Q: What is the target, and where does the binder sit?

A: It is a four helix bundle protein from Pseudomonadota. The binder, a nanobody, sits on a largely helical surface mixing acidic and hydrophobic side chains.

Q: Here is the target: MESYRSLLVWQKAVDFAVLIYQLTAAFPKHEVYGIVSQMQRAVVSIPSNIAEGKERQSDRDFARFLAIALGSLAELETQLLIAQRLGYLDEFDWQEATAQADEIGKMLRSLHKKLNNSN

And the starting nanobody, numbered sequentially rather than by an antibody scheme: EVQLVESGGGLVQPGGSLRLSCAASGFIFSLYYMSWVRQAPGKGLEWVATISRTGNTKDYVDSVQGRFTISRDNAKKSLYLQMNSLRAEDTAVYYCARGRIRGPRRNPELDKRGQGTLVTVSS

The predicted pose of the binder on its target:
Amino acid sequence: MESYRSLLVWQKAVDFAVLIYQLTAAFPKHEVYGIVSQMQRAVVSIPSNIAEGKERQSDRDFARFLAIALGSLAELETQLLIAQRLGYLDEFDWQEATAQADEIGKMLRSLHKKLNNSN
Amino acid sequence: EVQLVESGGGLVQPGGSLRLSCAASGFIFSLYYMSWVRQAPGKGLEWVATISRTGNTKDYVDSVQGRFTISRDNAKKSLYLQMNSLRAEDTAVYYCARGRIRGPRRNPELDKRGQGTLVTVSS
């Protein structure tokens, strides 16, 4: 399939969302409507915006949605740090989440730069 | 349905080695942490090791650190435990389990473990 589904960054962002849901399922129950809800919303937004941008008819629109996805990633990275400092993520889980966030961030920034350079 | 099938157990002398395998089906194997747990006769379940989705991060209970190595092959949907320098205290039924068992997420997937494979370490 040649749509957004063939983009590696989209595939990795979907898998990252699954990881965040798995990790936040173990957070304290009092966070269900707190940081858990916020993290899950932020992480779902990443692949959603990649997909929406790819379906637009211009590179300019695609770049704009990639910028939104990057913003959601930054929000999630902040929330991961907060969760780590609250003791909700141990070192094993922290390393897994931050490694995947870093990889997706590099891919998004590279693609975003490529689209802006071709304007 | 989720299925996990352990194999490779047996009788081994102290200091010996065994390699356990776990065949997984019924879920997207590459999206899950995988763990080994064990149950010695008359005891509760003890977490042994966990491996990340890509295999790059591994964690072990202190008593097996340096002797056991967890690994996975996502293409074959298989989980492994290489057990070296075996001791009598390692005698147990070993189960593979989906997910992280030790830490904040312990026990959410224990109902999905396999039938187990018996490891007996005796002279």
């Amino acid at each position: 399939m040649e749509s957004y589904r063939s983009l590696l960054v989209w595939q990795k962002a979907v898998d990252f969302a699954v990881l965040i849901y798995q990790l936040t399922a173990a957070f304290p129950k009092h966070e269900v409507y707190g940081i858990v809800s916020q993290m899950q919303r932020a992480v779902v937004s990443i692949p959603s915006n990649i997909a929406e941008g790819k379906e637009r008819q211009s590179d300019r629109d695609f770049a704009r949605f990639l910028a939104i996805a990057l913003g959601s990633l930054a929000e999630l990275e902040t929330q991961l740090l907060i969760a780590q400092r609250l003791g909700y993520l141990d070192e094993f889980d922290w390393q897994e989440a931050t490694a995947q966030a870093d990889e997706i961030g590099k891919m998004l920034r590279s693609l975003h730069k490529k689209l802006n350079n071709s304007n | 349905e989720v299925q996990l099938v352990e194999s490779g157990g047996g009788l081994v002398q102290p200091g010996g080695s065994l390699r356990l395998s776990c065949a997984a089906s019924g879920f997207i194997f590459s999206l899950y942490y995988m763990s080994w747990v064990r149950q010695a006769p008359g005891k509760g379940l003890e977490w042994v090791a966990t491996i990340s989705r890509t295999g790059n991060t591994k964690d072990y209970v202190d008593s097996v650190q340096g002797r056991f190595t967890i690994s996975r092959d996502n293409a074959k949907k298989s989980l492994y435990l290489q057990m070296n320098s075996l001791r009598a205290e390692d005698t147990a039924v070993y189960y593979c389990a989906r997910g992280r068992i030790r830490g904040p997420r312990r026990n959410p997937e224990l109902d999905k473990r396999g039938q187990g494979t018996l490891v007996t370490v005796s002279s």

How certain are the effects of changing it?

A: All structures and outcomes here are computed predictions, plausible but untested by experiment.

Q: The first round is L31I, in CDR1. What does the leucine do?

A: It rests against target D15, and its backbone hydrogen-bonds to target Q22. The swap underperforms in silico. No reliable pose emerges, but branching nearer the backbone may fit poorly here.

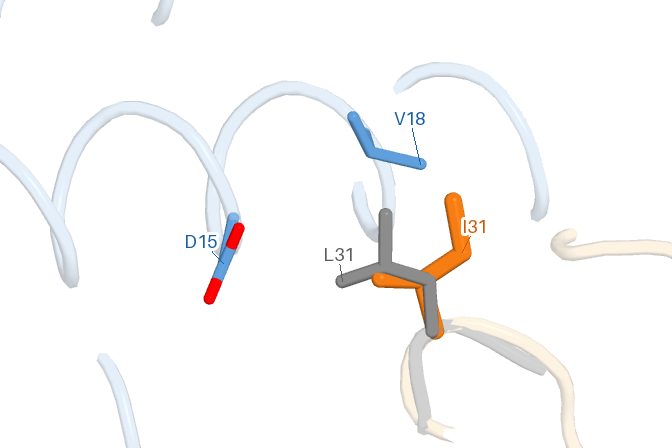
L31I overlaid on the earlier pose near target D15 and V18, with the old side chain gray, the new one orange and target residues blue. Throughout, dashed lines are the polar contacts of just the one model drawn; some don't hold up in repeat predictions, and the text doesn't count them.

Q: What about Y32S/T57I/P104E/R105N?

A: Binder Y32 grazes target Q22, T57 in CDR2 lies against target F92, and the CDR3 pair has no lasting contact. The combination is predicted to weaken binding. Its placement is uncertain, and no single swap can be blamed.

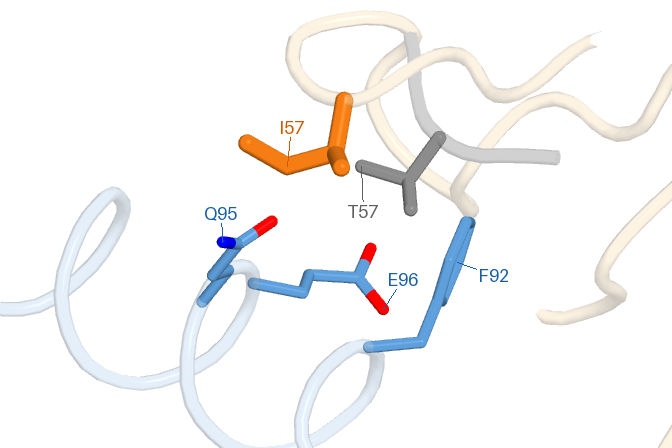
T57I beside target F92, Q95 and E96.

Q: And R53Y, in CDR2?

A: On the target, the arginine touches L19, forms a salt bridge with E96, and hydrogen-bonds to Q100 and the D15 backbone. The variant is predicted to bind far more weakly. Its pose is unresolved, though a rigid ring may not fit where a flexible chain does.

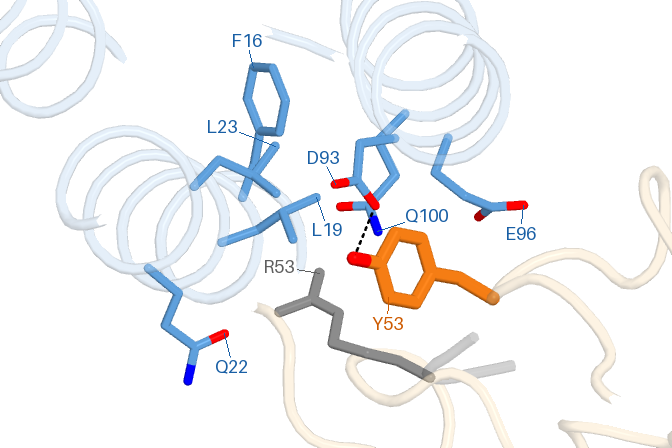
R53Y among target L19, Q22, E96 and Q100.

Q: What does R105H do?

A: This CDR3 arginine has no stable partner on the target. The swap underperforms in silico, with no dependable pose, and the contacts don't explain why.

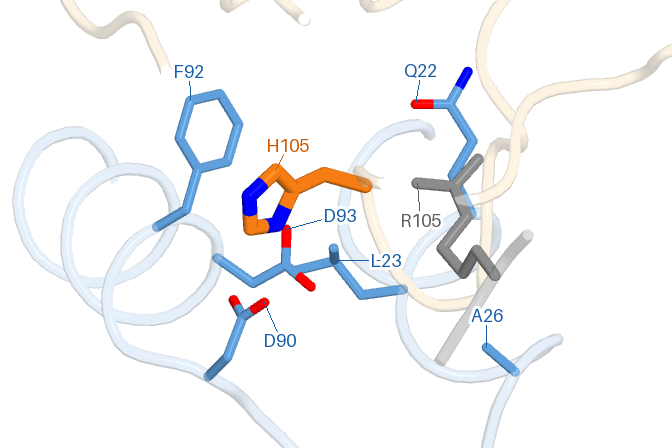
R105H overlaid on the earlier pose near target D90, F92 and D93.

Q: How does T57Y fare?

A: Replacing the threonine against target F92 is predicted to weaken binding. The new contacts are uncertain, but tyrosine may be too bulky. The starting sequence remains the best design so far.

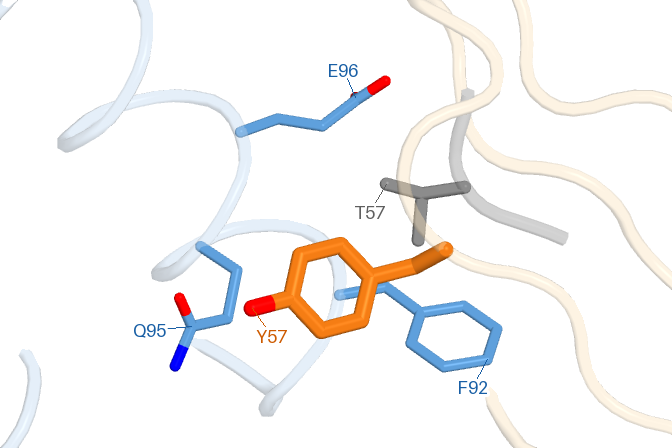
T57Y beside target F92, Q95 and E96.

Q: And S30R, in CDR1?

A: The serine makes no consistent contact. This variant outperforms the start in silico and is carried forward. R30 forms a salt bridge with target D15, while binder L31 gains contact with target V18. The long, positive side chain probably reaches an acid that serine cannot.

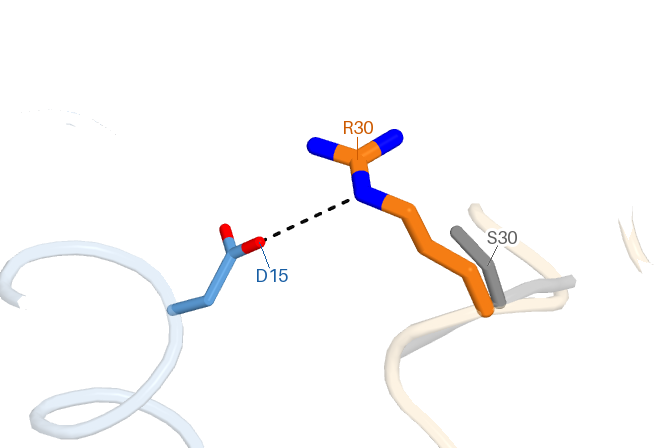
S30R beside target D15.

Q: Building on that, what about S52R?

A: This CDR2 serine touches target F92 and hydrogen-bonds to target E96. Arginine is predicted to weaken binding greatly, leaving no trustworthy pose. Despite the nearby acids, there may be room for only a small residue.

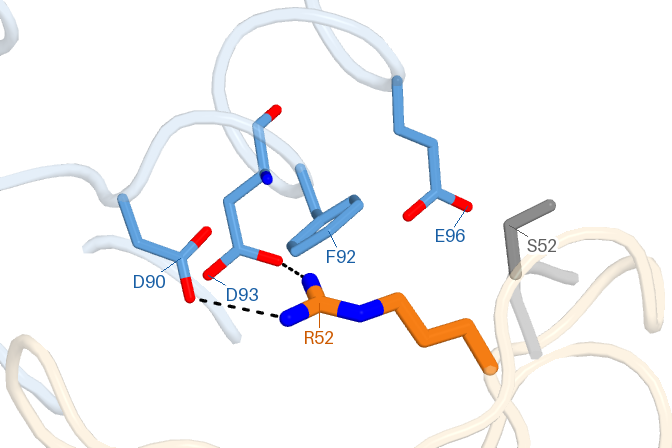
S52R among target D90, F92, D93 and E96.

Q: What happens with R53Q?

A: Here the arginine meets the target's D15 backbone, L19 and E96. The variant is predicted to bind more tightly, so R53Q joins S30R. Binder Q53 and S52 settle against target E96, the binder's T54 backbone hydrogen-bonds to it, and R30 nestles against target D15, although R102 loses a salt bridge with target D93. A shorter side chain may let CDR2 sit closer.

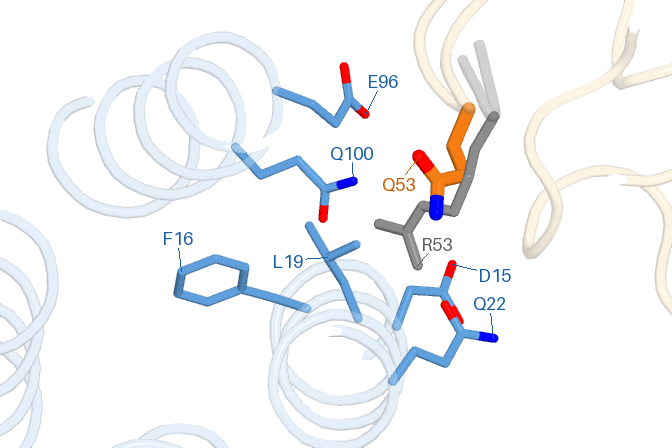
R53Q among target D15, L19, E96 and Q100.

Q: What if R30S restores the serine?

A: That removes the arginine paired with target D15, and the design underperforms badly in silico. Serine only brushes that acid. Binder Y33 and R100 also lose contacts, while R102 and R105 gain some. The reversal suggests that the salt bridge matters, and R30 stays.

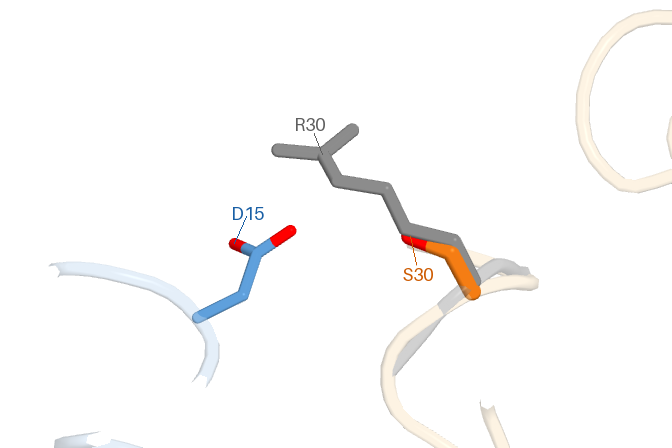
R30S beside target D15.

Q: How about Q53F/T57V/K58A/R100K?

A: Binder Q53 touches target E96, and T57 meets target F92, which K58 skims. R100, in CDR3, also meets that ring and forms salt bridges with target D90 and D93. The set is predicted to bind more weakly than the best design so far. F53 now lies against target L19 and Q22, and V57 against target F92, Q95 and E96, but K100 holds nothing steadily. Losing those bridges may outweigh gains elsewhere in CDR3, though no swap is isolated.

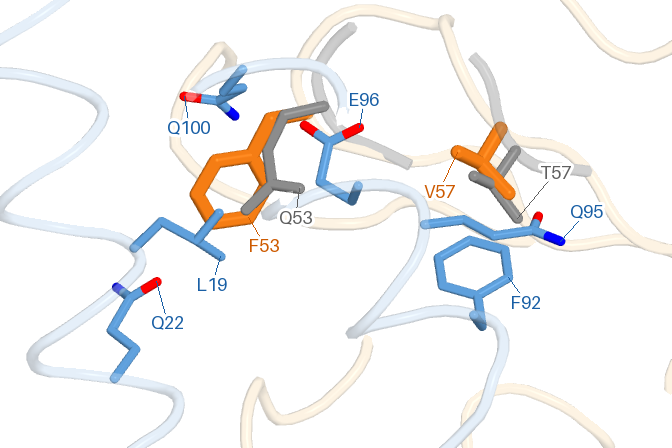
Q53F/T57V among target L19, Q22, F92, Q95 and E96.

Q: And S52N?

A: The serine sits against target F92 and E96, hydrogen-bonding to the latter. Asparagine is predicted to weaken binding sharply, and no clear pose results. As with arginine, crowding is a likely cause.

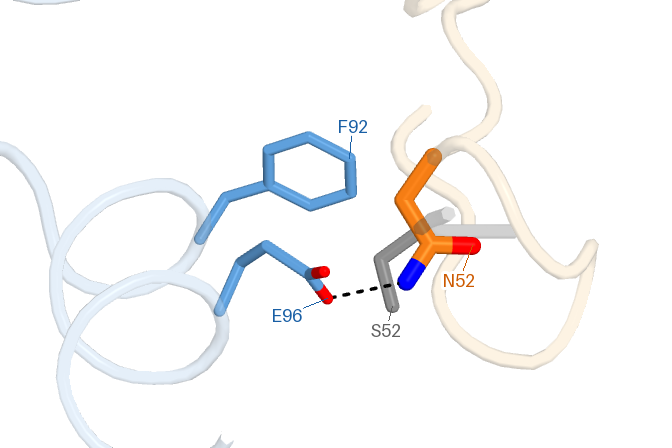
S52N beside target F92 and E96.

Q: What does T57Y do on the best design so far?

A: The threonine still touches target F92, and the swap again underperforms in silico. Tyrosine reaches target E91, F92 and Q95, but the pose shifts. Binder L31 and Y33 lose hydrogen bonds and D59 leaves target F92, although CDR3 gains contacts. Making room for the ring seems to cost more than it brings.

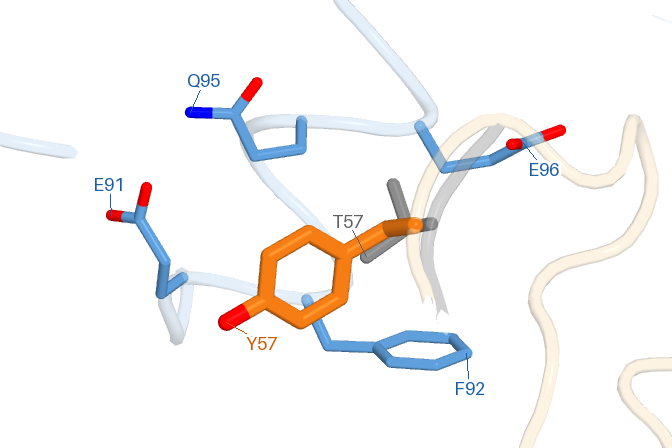
T57Y among target E91, F92, Q95 and E96.

Q: And R102D, in CDR3?

A: The arginine currently forms a salt bridge with target D90. The variant is predicted to bind much more weakly. It cannot be placed reliably, but this acidic patch plausibly repels aspartate.

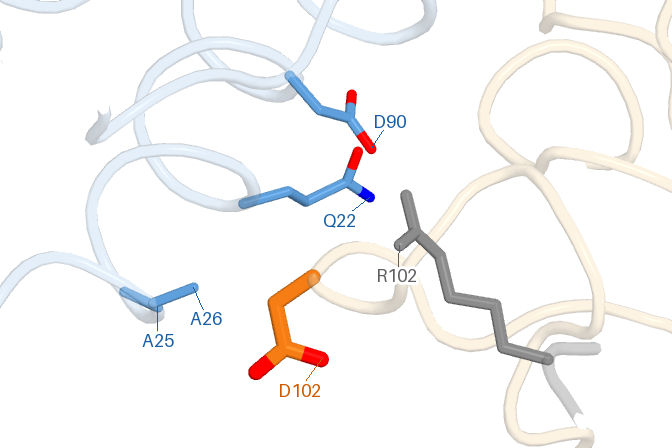
R102D overlaid on the earlier pose near target Q22, A25, A26 and D90.

Q: What about T50A, in CDR2?

A: The threonine leans on target F92. The swap is predicted to strengthen binding and is kept. Alanine preserves that contact, while binder R105 takes over from R100 at target D90 and F92, and Y33 loses its hydrogen bond to target D93. A smaller side chain may allow repacking around the target's ring.

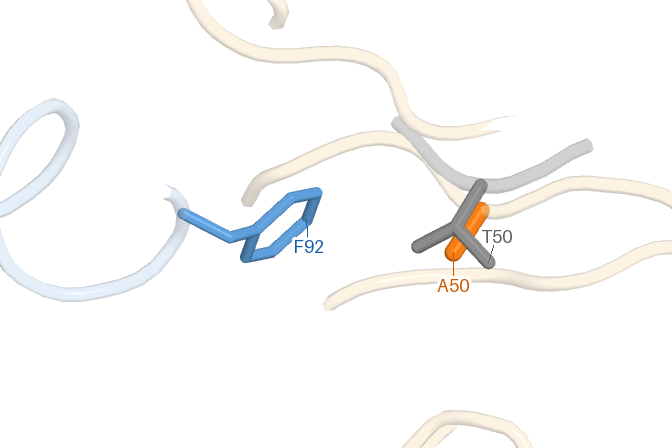
T50A beside target F92.

Q: And Q53S/T57V/I101P/R102G?

A: At this point Q53 hydrogen-bonds to target Q22, and T57 touches target F92 and Q95. I101 skims target Q22 and A25, while R102 rests on that alanine and hydrogen-bonds to its backbone. Together the swaps outperform the best design so far in silico, and all are kept.

V57 spans target F92, Q95 and E96, and P101 fits against target L19 and Q22, while S53 and G102 make only glancing contact. Binder Y33 regains its bond to target D93 and meets target E96, while R105 loses a salt bridge with target D93. Compact nonpolar packing may help, but no swap alone earns the credit.

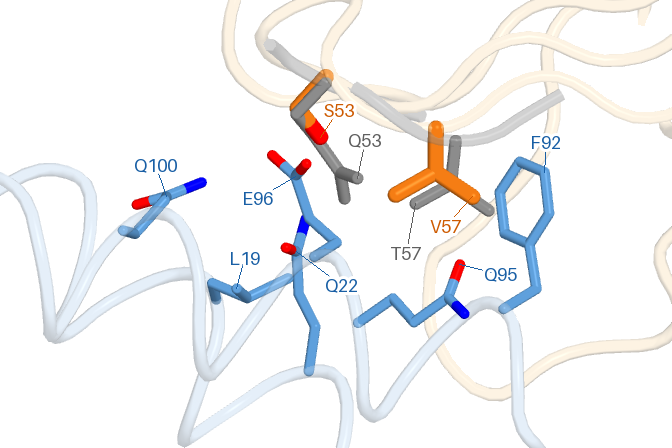
Q53S/T57V among target L19, Q22, F92, Q95, E96 and Q100.

Q: Which design is best overall?

A: The one carrying S30R/T50A/R53S/T57V/I101P/R102G. It is predicted to bind far more tightly than the start, with a confidently modelled interface.

Its sequence is: EVQLVESGGGLVQPGGSLRLSCAASGFIFRLYYMSWVRQAPGKGLEWVAAISSTGNVKDYVDSVQGRFTISRDNAKKSLYLQMNSLRAEDTAVYYCARGRPGGPRRNPELDKRGQGTLVTVSS

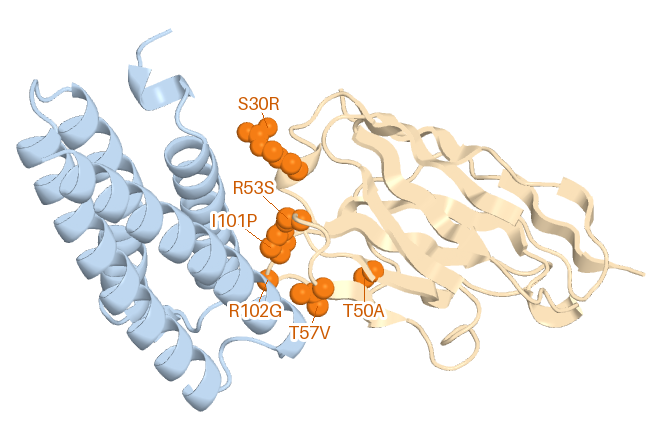
The final complex, with the target pale blue, the binder pale orange and side chains that differ from the start as orange spheres.

Q: So what does this target want from a binder?

A: The predictions favor arginines within reach of its acids: R30 at target D15, and R105 at target D90. Around target F92 they favor compact side chains, namely A50, S52 and, less certainly, V57. Binder S52 and T54 supply hydrogen bonds to target E96, as Y33 does to target D93, while nonpolar L31 and P101 cover the helix bearing target V18, L19 and Q22.

They argue against enlarging binder position 52, placing aromatic rings at 53 or 57, or putting isoleucine at 31 or an acid at 102. Position 53 appears to suit a modest polar residue, even at the cost of a salt bridge.